Interviewer: The target is the low molecular weight protein-tyrosine-phosphatase from Streptomyces coelicolor.

Target sequence: MTYRVCFVCTGNICRSPMAEAVFRARVEDAGLGHLVEADSAGTGGWHEGEGADPRTEAVLADHGYGLDHAARQFQQSWFSRLDLVVALDAGHLRALRRLAPTERDAAKVRLLRSYDPAVAGGDLDVPDPYYGGRDGFEECLEMVEAASTGLLAAVREQVEGRAA

Starting minibinder: QELYYKPVNPPMKKGRTLLAFIRDEEDVIVAAIVREADGEYRLYQVGAPPSESILLTEEQLLEIARKYGRNF

Structure prediction before any mutation:
């Protein structure tokens, strides 16, 4: 039995594949790969089957992360098998909660940057880098990395609580 | 005003163009309009499978632009 985390943005080509790659690396580095699974999806389906944006791939590769990705649309039926749904911004959070069939499922949706203690009380959005230059993708990666530390700690607590 | 936004770069793969997002009163994206490689316009709704995209006529596209065009 594994703890399942899905990262969600709009198109599943920029932000959420980046978050998936970073978090998966952190899970592996922590020795939790047998207990935690990560994937990603988009609220919209118009990019389905496409790989990640080349700029996402480049930034990840430059920082030592791997990614093998095909965009897919988040399905309502997935809530039953997911433990945590991580939204990249407030718009994604609202869209996912509207899609959730129950309040229990809606409660599975959390903002990524809510796990970054340095932004407590501040802006919890990861801005869409799609229309910016390389710097926007680097900034996205920095935000994802910072939040992934706290996210890993929270997931570890859940997994260890289950095992108890 | 025209119903579209221009992708900074690049456009969608396979000859497709993302023309517009439809947003609700909270500025949440609820749909996208795509011009397909064959020239058809399709509306993709957030939460619905891509197979359920809606073929738009030119008349329907213009009506959407009139109703939601303030987001451009």
């Amino acid at each position: 039995m594994t703890y399942r985390v899905c990262f969600v943005c709009t198109g599943n080509i920029c932000r959420s594949p980046m978050a998936e790659a970073v978090f998966r690396a952190r899970v592996e580095d922590a020795g939790l790969g047998h207990l935690v699974e990560a994937d990603s999806a988009g609220t919209g389906g118009w990019h389905e089957g496409e790989g990640a944006d080349p700029r996402t791939e480049a930034v990840l590769a430059d920082h030592g992360y791997g990614l093998d990705h095909a965009a897919r649309q988040f399905q309502q039926s997935w809530f039953s098998r997911l433990d945590l749904v991580v939204a990249l911004d407030a718009g994604h959070l609202r869209a996912l909660r509207r899609l959730a069939p129950t309040e229990r499922d809606a409660a599975k949706v959390r903002l990524l940057r809510s796990y970054d203690p340095a932004v407590a009380g501040g802006d919890l959005d990861v801005p869409d880098p799609y229309y910016g230059g390389r710097d926007g993708f680097e900034e996205c990666l920095e935000m994802v990395e910072a939040a992934s530390t706290g996210l890993l700690a929270a997931v570890r607590e859940q997994v260890e609580g289950r095992a108890a | 005003q025209e119903l579209y936004y221009k992708p900074v770069n690049p456009p969608m793969k396979k000859g497709r163009t993302l023309l517009a997002f439809i947003r609700d009163e909270e500025d949440v994206i609820v749909a996208a309009i795509v011009r397909e490689a064959d020239g058809e316009y399709r509306l993709y709704q957030v939460g619905a499978p891509p197979s359920e995209s809606i073929l738009l006529t030119e008349e329907q596209l213009l009506e959407i632009a009139r109703k939601y065009g303030r987001n451009f």

Designer: All structures and outcomes here are computed rather than measured, so real binding may differ.

Interviewer: What does P7M/I29Q do to the starting binder?

Designer: It is predicted to weaken binding. The binder's I29 rests against the target's T10, while P7 grazes the target's Y131. Polar glutamine may suit that small packing contact poorly, but the model cannot place this variant reliably, and either change could be responsible. The starting design remains the current lead.

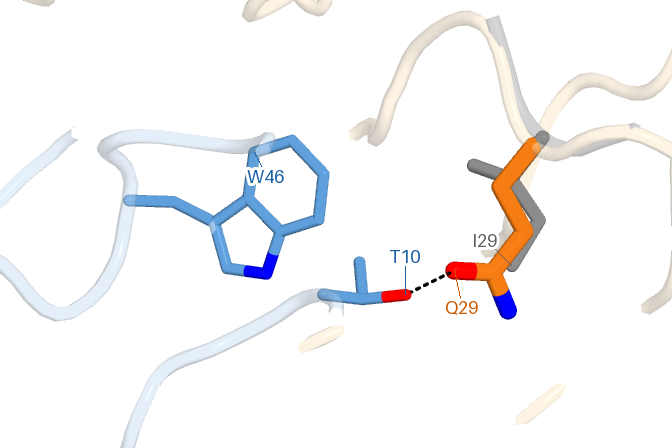
I29Q near the target's T10 and W46, with the old side chain gray, the new one orange and target residues blue. The close-ups each come from a single predicted structure, whose polar contacts are dashed; the description keeps to bonds found in a majority of the models.

Interviewer: What about Y5I/E26D/V46S?

Designer: Predicted affinity is lower, so it is dropped. In the current lead, loop residue E26 forms salt bridges with the target's R94 and R98, V46 lies against the target's T43 and W46, and Y5 has no lasting contact. Serine would remove nonpolar surface beside the tryptophan, though there is no dependable pose to confirm that explanation.

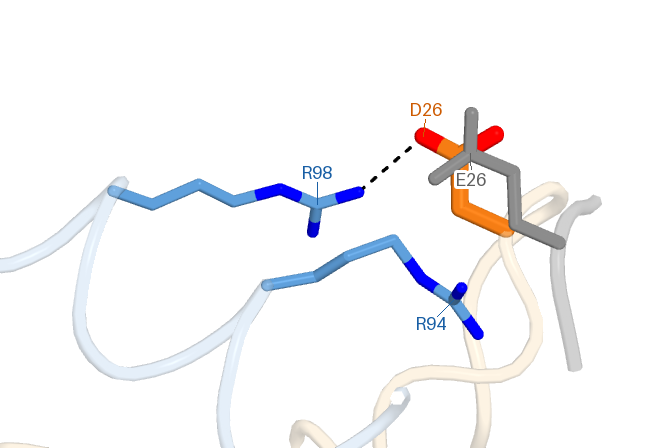
E26D with the target's R94 and R98.

Interviewer: And E26D alone?

Designer: Predicted affinity is about the same, and E26 stays. The shorter aspartate loses the salt bridge to the target's R94 but keeps its backbone hydrogen bond and packing there, plus the bridge to R98. Elsewhere, the binder's M12 shifts from the target's W46 and H47 to P54. This tolerance suggests the previous setback involves Y5I, V46S or the combination.

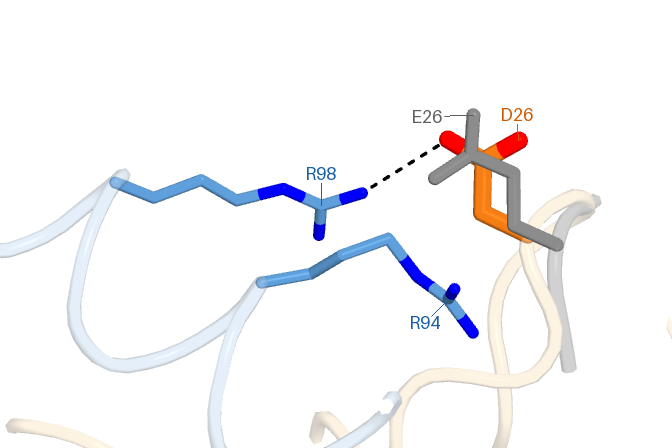
E26D beside the target's R94 and R98.

Interviewer: How does Y5V/P7L/A32L fare?

Designer: It is much less likely to bind, by the model, and is set aside. The binder's Y5 and P7 hardly engage the target, whereas A32, on the fourth strand, meets the target's W46. Leucine may crowd that ring, but with three changes and no trustworthy pose, this is only an inference.

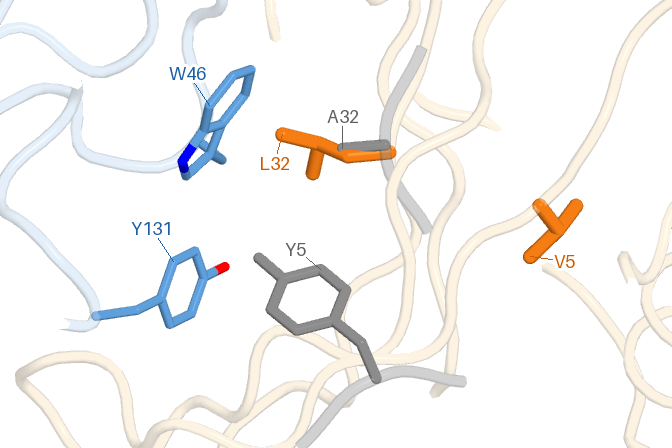
A32L and Y5V with the target's W46 and Y131.

Interviewer: What happens with A48I?

Designer: The calculation favors it, and it becomes the current lead. This binder loop position makes a backbone hydrogen bond to the target's Q73 with either residue, so the contacts don't explain the gain. Branched isoleucine might restrict the loop to a useful shape.

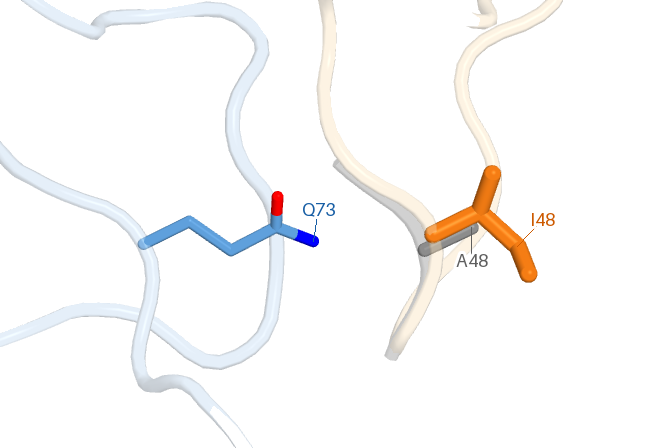
A48I with the target's Q73.

Interviewer: And adding P10A/Q45R?

Designer: That is predicted to strengthen binding, and both changes carry forward. On the binder's second strand, P10 touches the target's Y130. Alanine there also reaches Y131, and the binder's P11 gains a backbone hydrogen bond to Y130. Removing proline's constraint may let the strand settle against the tyrosines. Binder position 45 only brushes the target's Q73 either way, but its contribution can't be excluded.

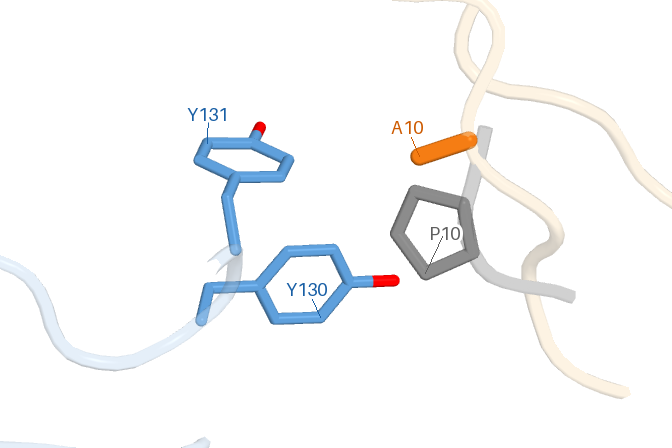
P10A with the target's Y130 and Y131.

Interviewer: What comes of V28I/I33V?

Designer: Predicted affinity is lower, so neither is kept. The binder's loop residue V28 nestles against the target's helical R94 and R98, while isoleucine contacts only R94. The larger side chain may fit the arginines' hydrocarbon stems less well. Binder position 33 has no consistent target contact, but could matter through the fold.

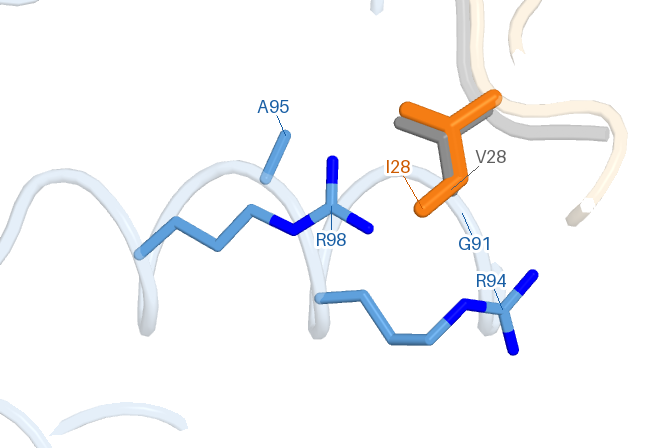
V28I with the target's G91, R94, A95 and R98.

Interviewer: How about K13A/E25D/S51G?

Designer: This variant is more likely to bind, by the model, and becomes the current lead. The binder's K13 lies against the target's E50 and hydrogen-bonds to the target backbone at G51 and A52, whereas alanine scarcely reaches E50. Binder loop positions 25 and 51 have no stable target contact before or after. The contacts leave the gain unexplained.

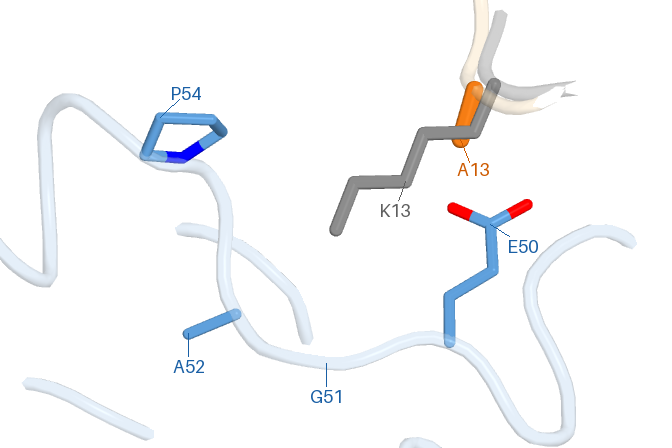
K13A with the target's E50, G51, A52 and P54.

Interviewer: What does K14G/P50A do?

Designer: The calculation shows no real preference, so the current lead stands. At binder position 50, alanine keeps proline's contact with the target's G45, loses E48 and adds a backbone hydrogen bond to Q73. That bond may offset losses, which also include contacts with the target's Y130, Y131 and R94. Binder position 14 stays out of the interface.

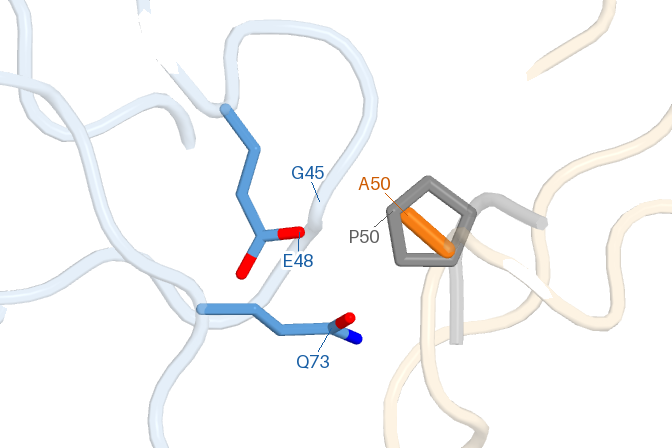
P50A with the target's G45, E48 and Q73.

Interviewer: And P49S/P50E/L61A?

Designer: It is strongly disfavored by the calculation and discarded. The binder's S49 engages the target's Q75 and Q76, where proline only skimmed Q73, but the new glutamate abandons the target's G45 and E48. Despite some new contacts elsewhere, the binder also loses packing with the target's Y130 and H47, and D24's salt bridge to the target's R98. Repulsion from the target's acidic E48 might shift the pose, or L61A might loosen the binder's helix away from the interface.

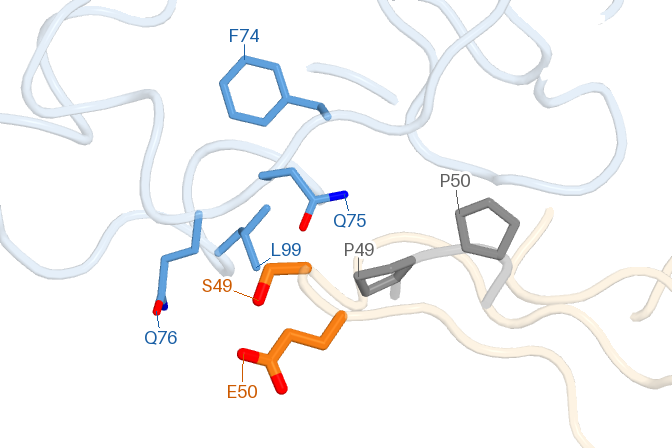
P49S and P50E with the target's F74, Q75, Q76 and L99, the old binder overlaid on the new pose.

Interviewer: What about K14G by itself?

Designer: Predicted affinity is essentially unchanged, and K14 stays. Neither residue in this binder loop holds onto the target, which fits that indifference. The binder's P50 loses contact with the target's E48, suggesting that this contact alone is dispensable.

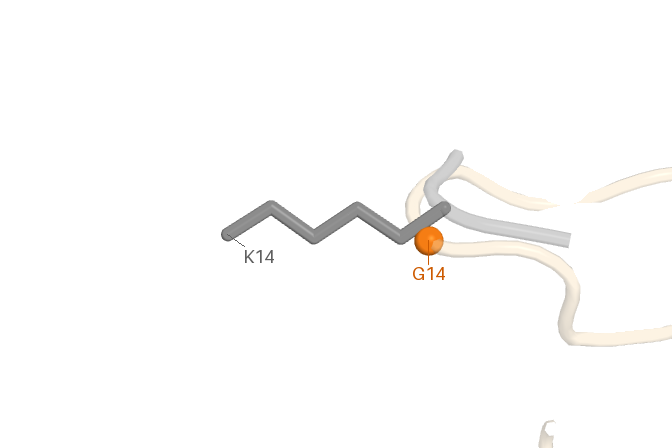
K14G, with no target residue near enough to draw.

Interviewer: How does V28T/A32P turn out?

Designer: It is predicted to weaken binding greatly, and isn't kept. The binder's V28 meets the target's R94 and R98, and A32 meets the target's W46, but the variant has no reliable placement to compare. Threonine adds polarity to a packing site, while proline lacks a backbone amide hydrogen and may disrupt the strand.

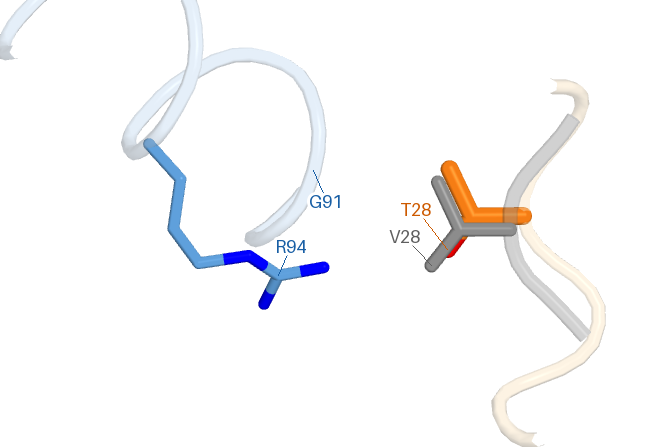
V28T with the target's G91 and R94, the old binder overlaid on the new pose.

Interviewer: And M12L?

Designer: Predicted affinity is far lower, so methionine stays. From the binder's second strand, M12 spans the target's W46 and H47, while leucine touches only H47. The binder's V46 also leaves the tryptophan as its V34 moves in. Methionine's long, flexible chain probably fits better than a branched one. Lost contact can't be the whole explanation, since M12 leaves both rings in the E26D variant without penalty.

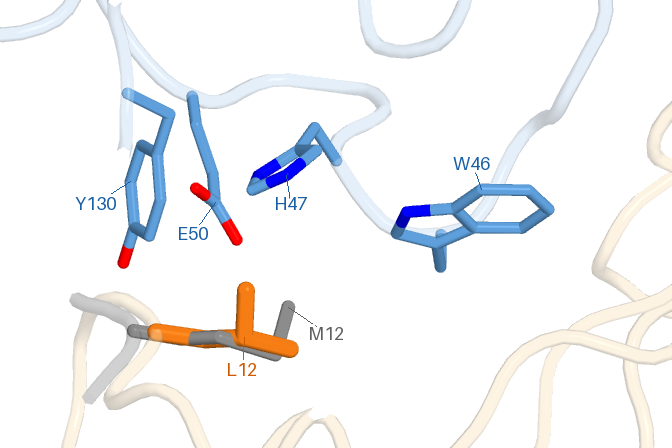
M12L with the target's W46, H47, E50 and Y130.

Interviewer: What is the result of I48A/I54T?

Designer: The calculation strongly disfavors it, and the current lead holds. Binder position 48 keeps its backbone bond to the target's Q73, and position 54 has no regular partner either way. Although new contacts appear, the binder's P50 slips off the target's G45 and E48, and its A10 off the target's Y130. The direction agrees with the earlier A48I result, but I54T may add to the loss.

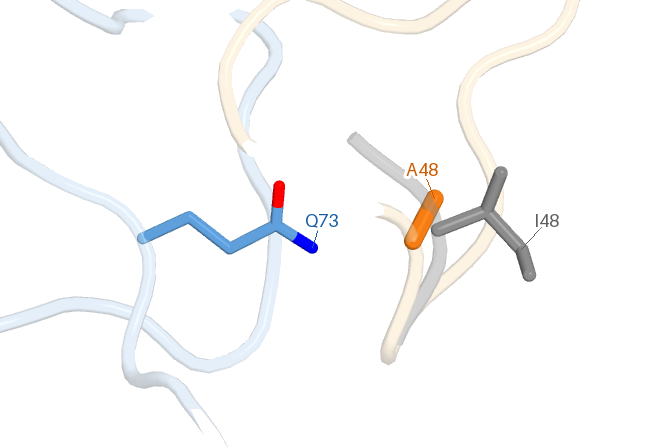
I48A with the target's Q73.

Interviewer: And V28T alone?

Designer: It is less likely to bind, by the model, so valine stays. Threonine hydrogen-bonds to the target's R94 and touches G91, but gives up valine's packing against R94 and R98. The binder also loses D24's salt bridge to R98 and E26's backbone bond to R94. The new hydrogen bond apparently doesn't repay those losses. The penalty is smaller than for V28T/A32P, suggesting that proline adds harm there.

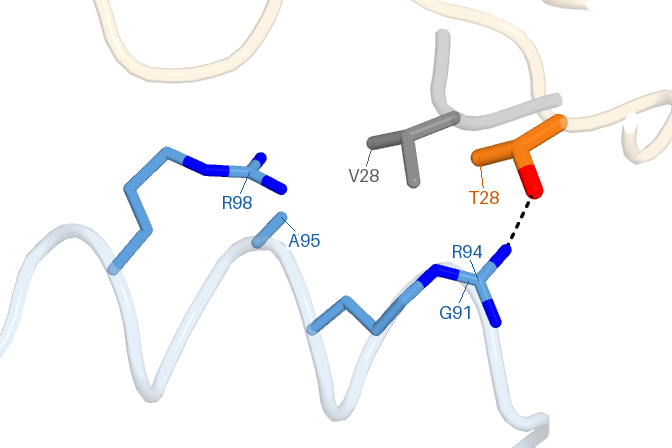
V28T with the target's G91, R94, A95 and R98.

Interviewer: Which design is best overall?

Designer: The one carrying P10A/K13A/E25D/Q45R/A48I/S51G, with a confidently modelled interface and far higher predicted affinity than the start.

Final sequence: QELYYKPVNAPMAKGRTLLAFIRDDEDVIVAAIVREADGEYRLYRVGIPPGESILLTEEQLLEIARKYGRNF

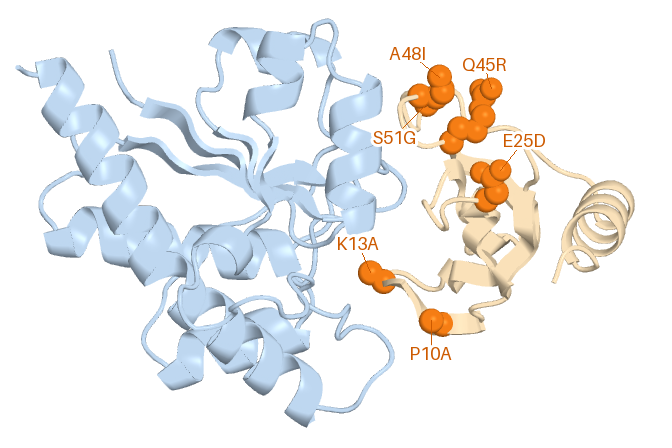
The final complex, with the target pale blue, the binder pale orange and side chains that differ from the start as orange spheres.

Interviewer: What does this target want from a binder?

Designer: The predictions favor a nonpolar cradle for the target's W46, built from the binder's M12, F21, A32, Y44 and V46, with flexible methionine at 12 and probably a small residue at 32. Facing the target's R94 and R98, they favor valine at binder position 28 alongside acidic D24 and either glutamate or aspartate at 26.

At the edges, the binder's V8, A10 and P11 meet the target's Y130 and Y131, and its R16 pairs with the target's E50, though none is tested alone. Isoleucine is preferred to alanine at binder position 48, whose backbone holds the target's Q73.

The calculation argues against leucine at 12 and threonine at 28. Less certainly, because they come with other changes, it also disfavors isoleucine at 28, glutamine at 29, leucine or proline at 32, serine at 46 and glutamate at 50.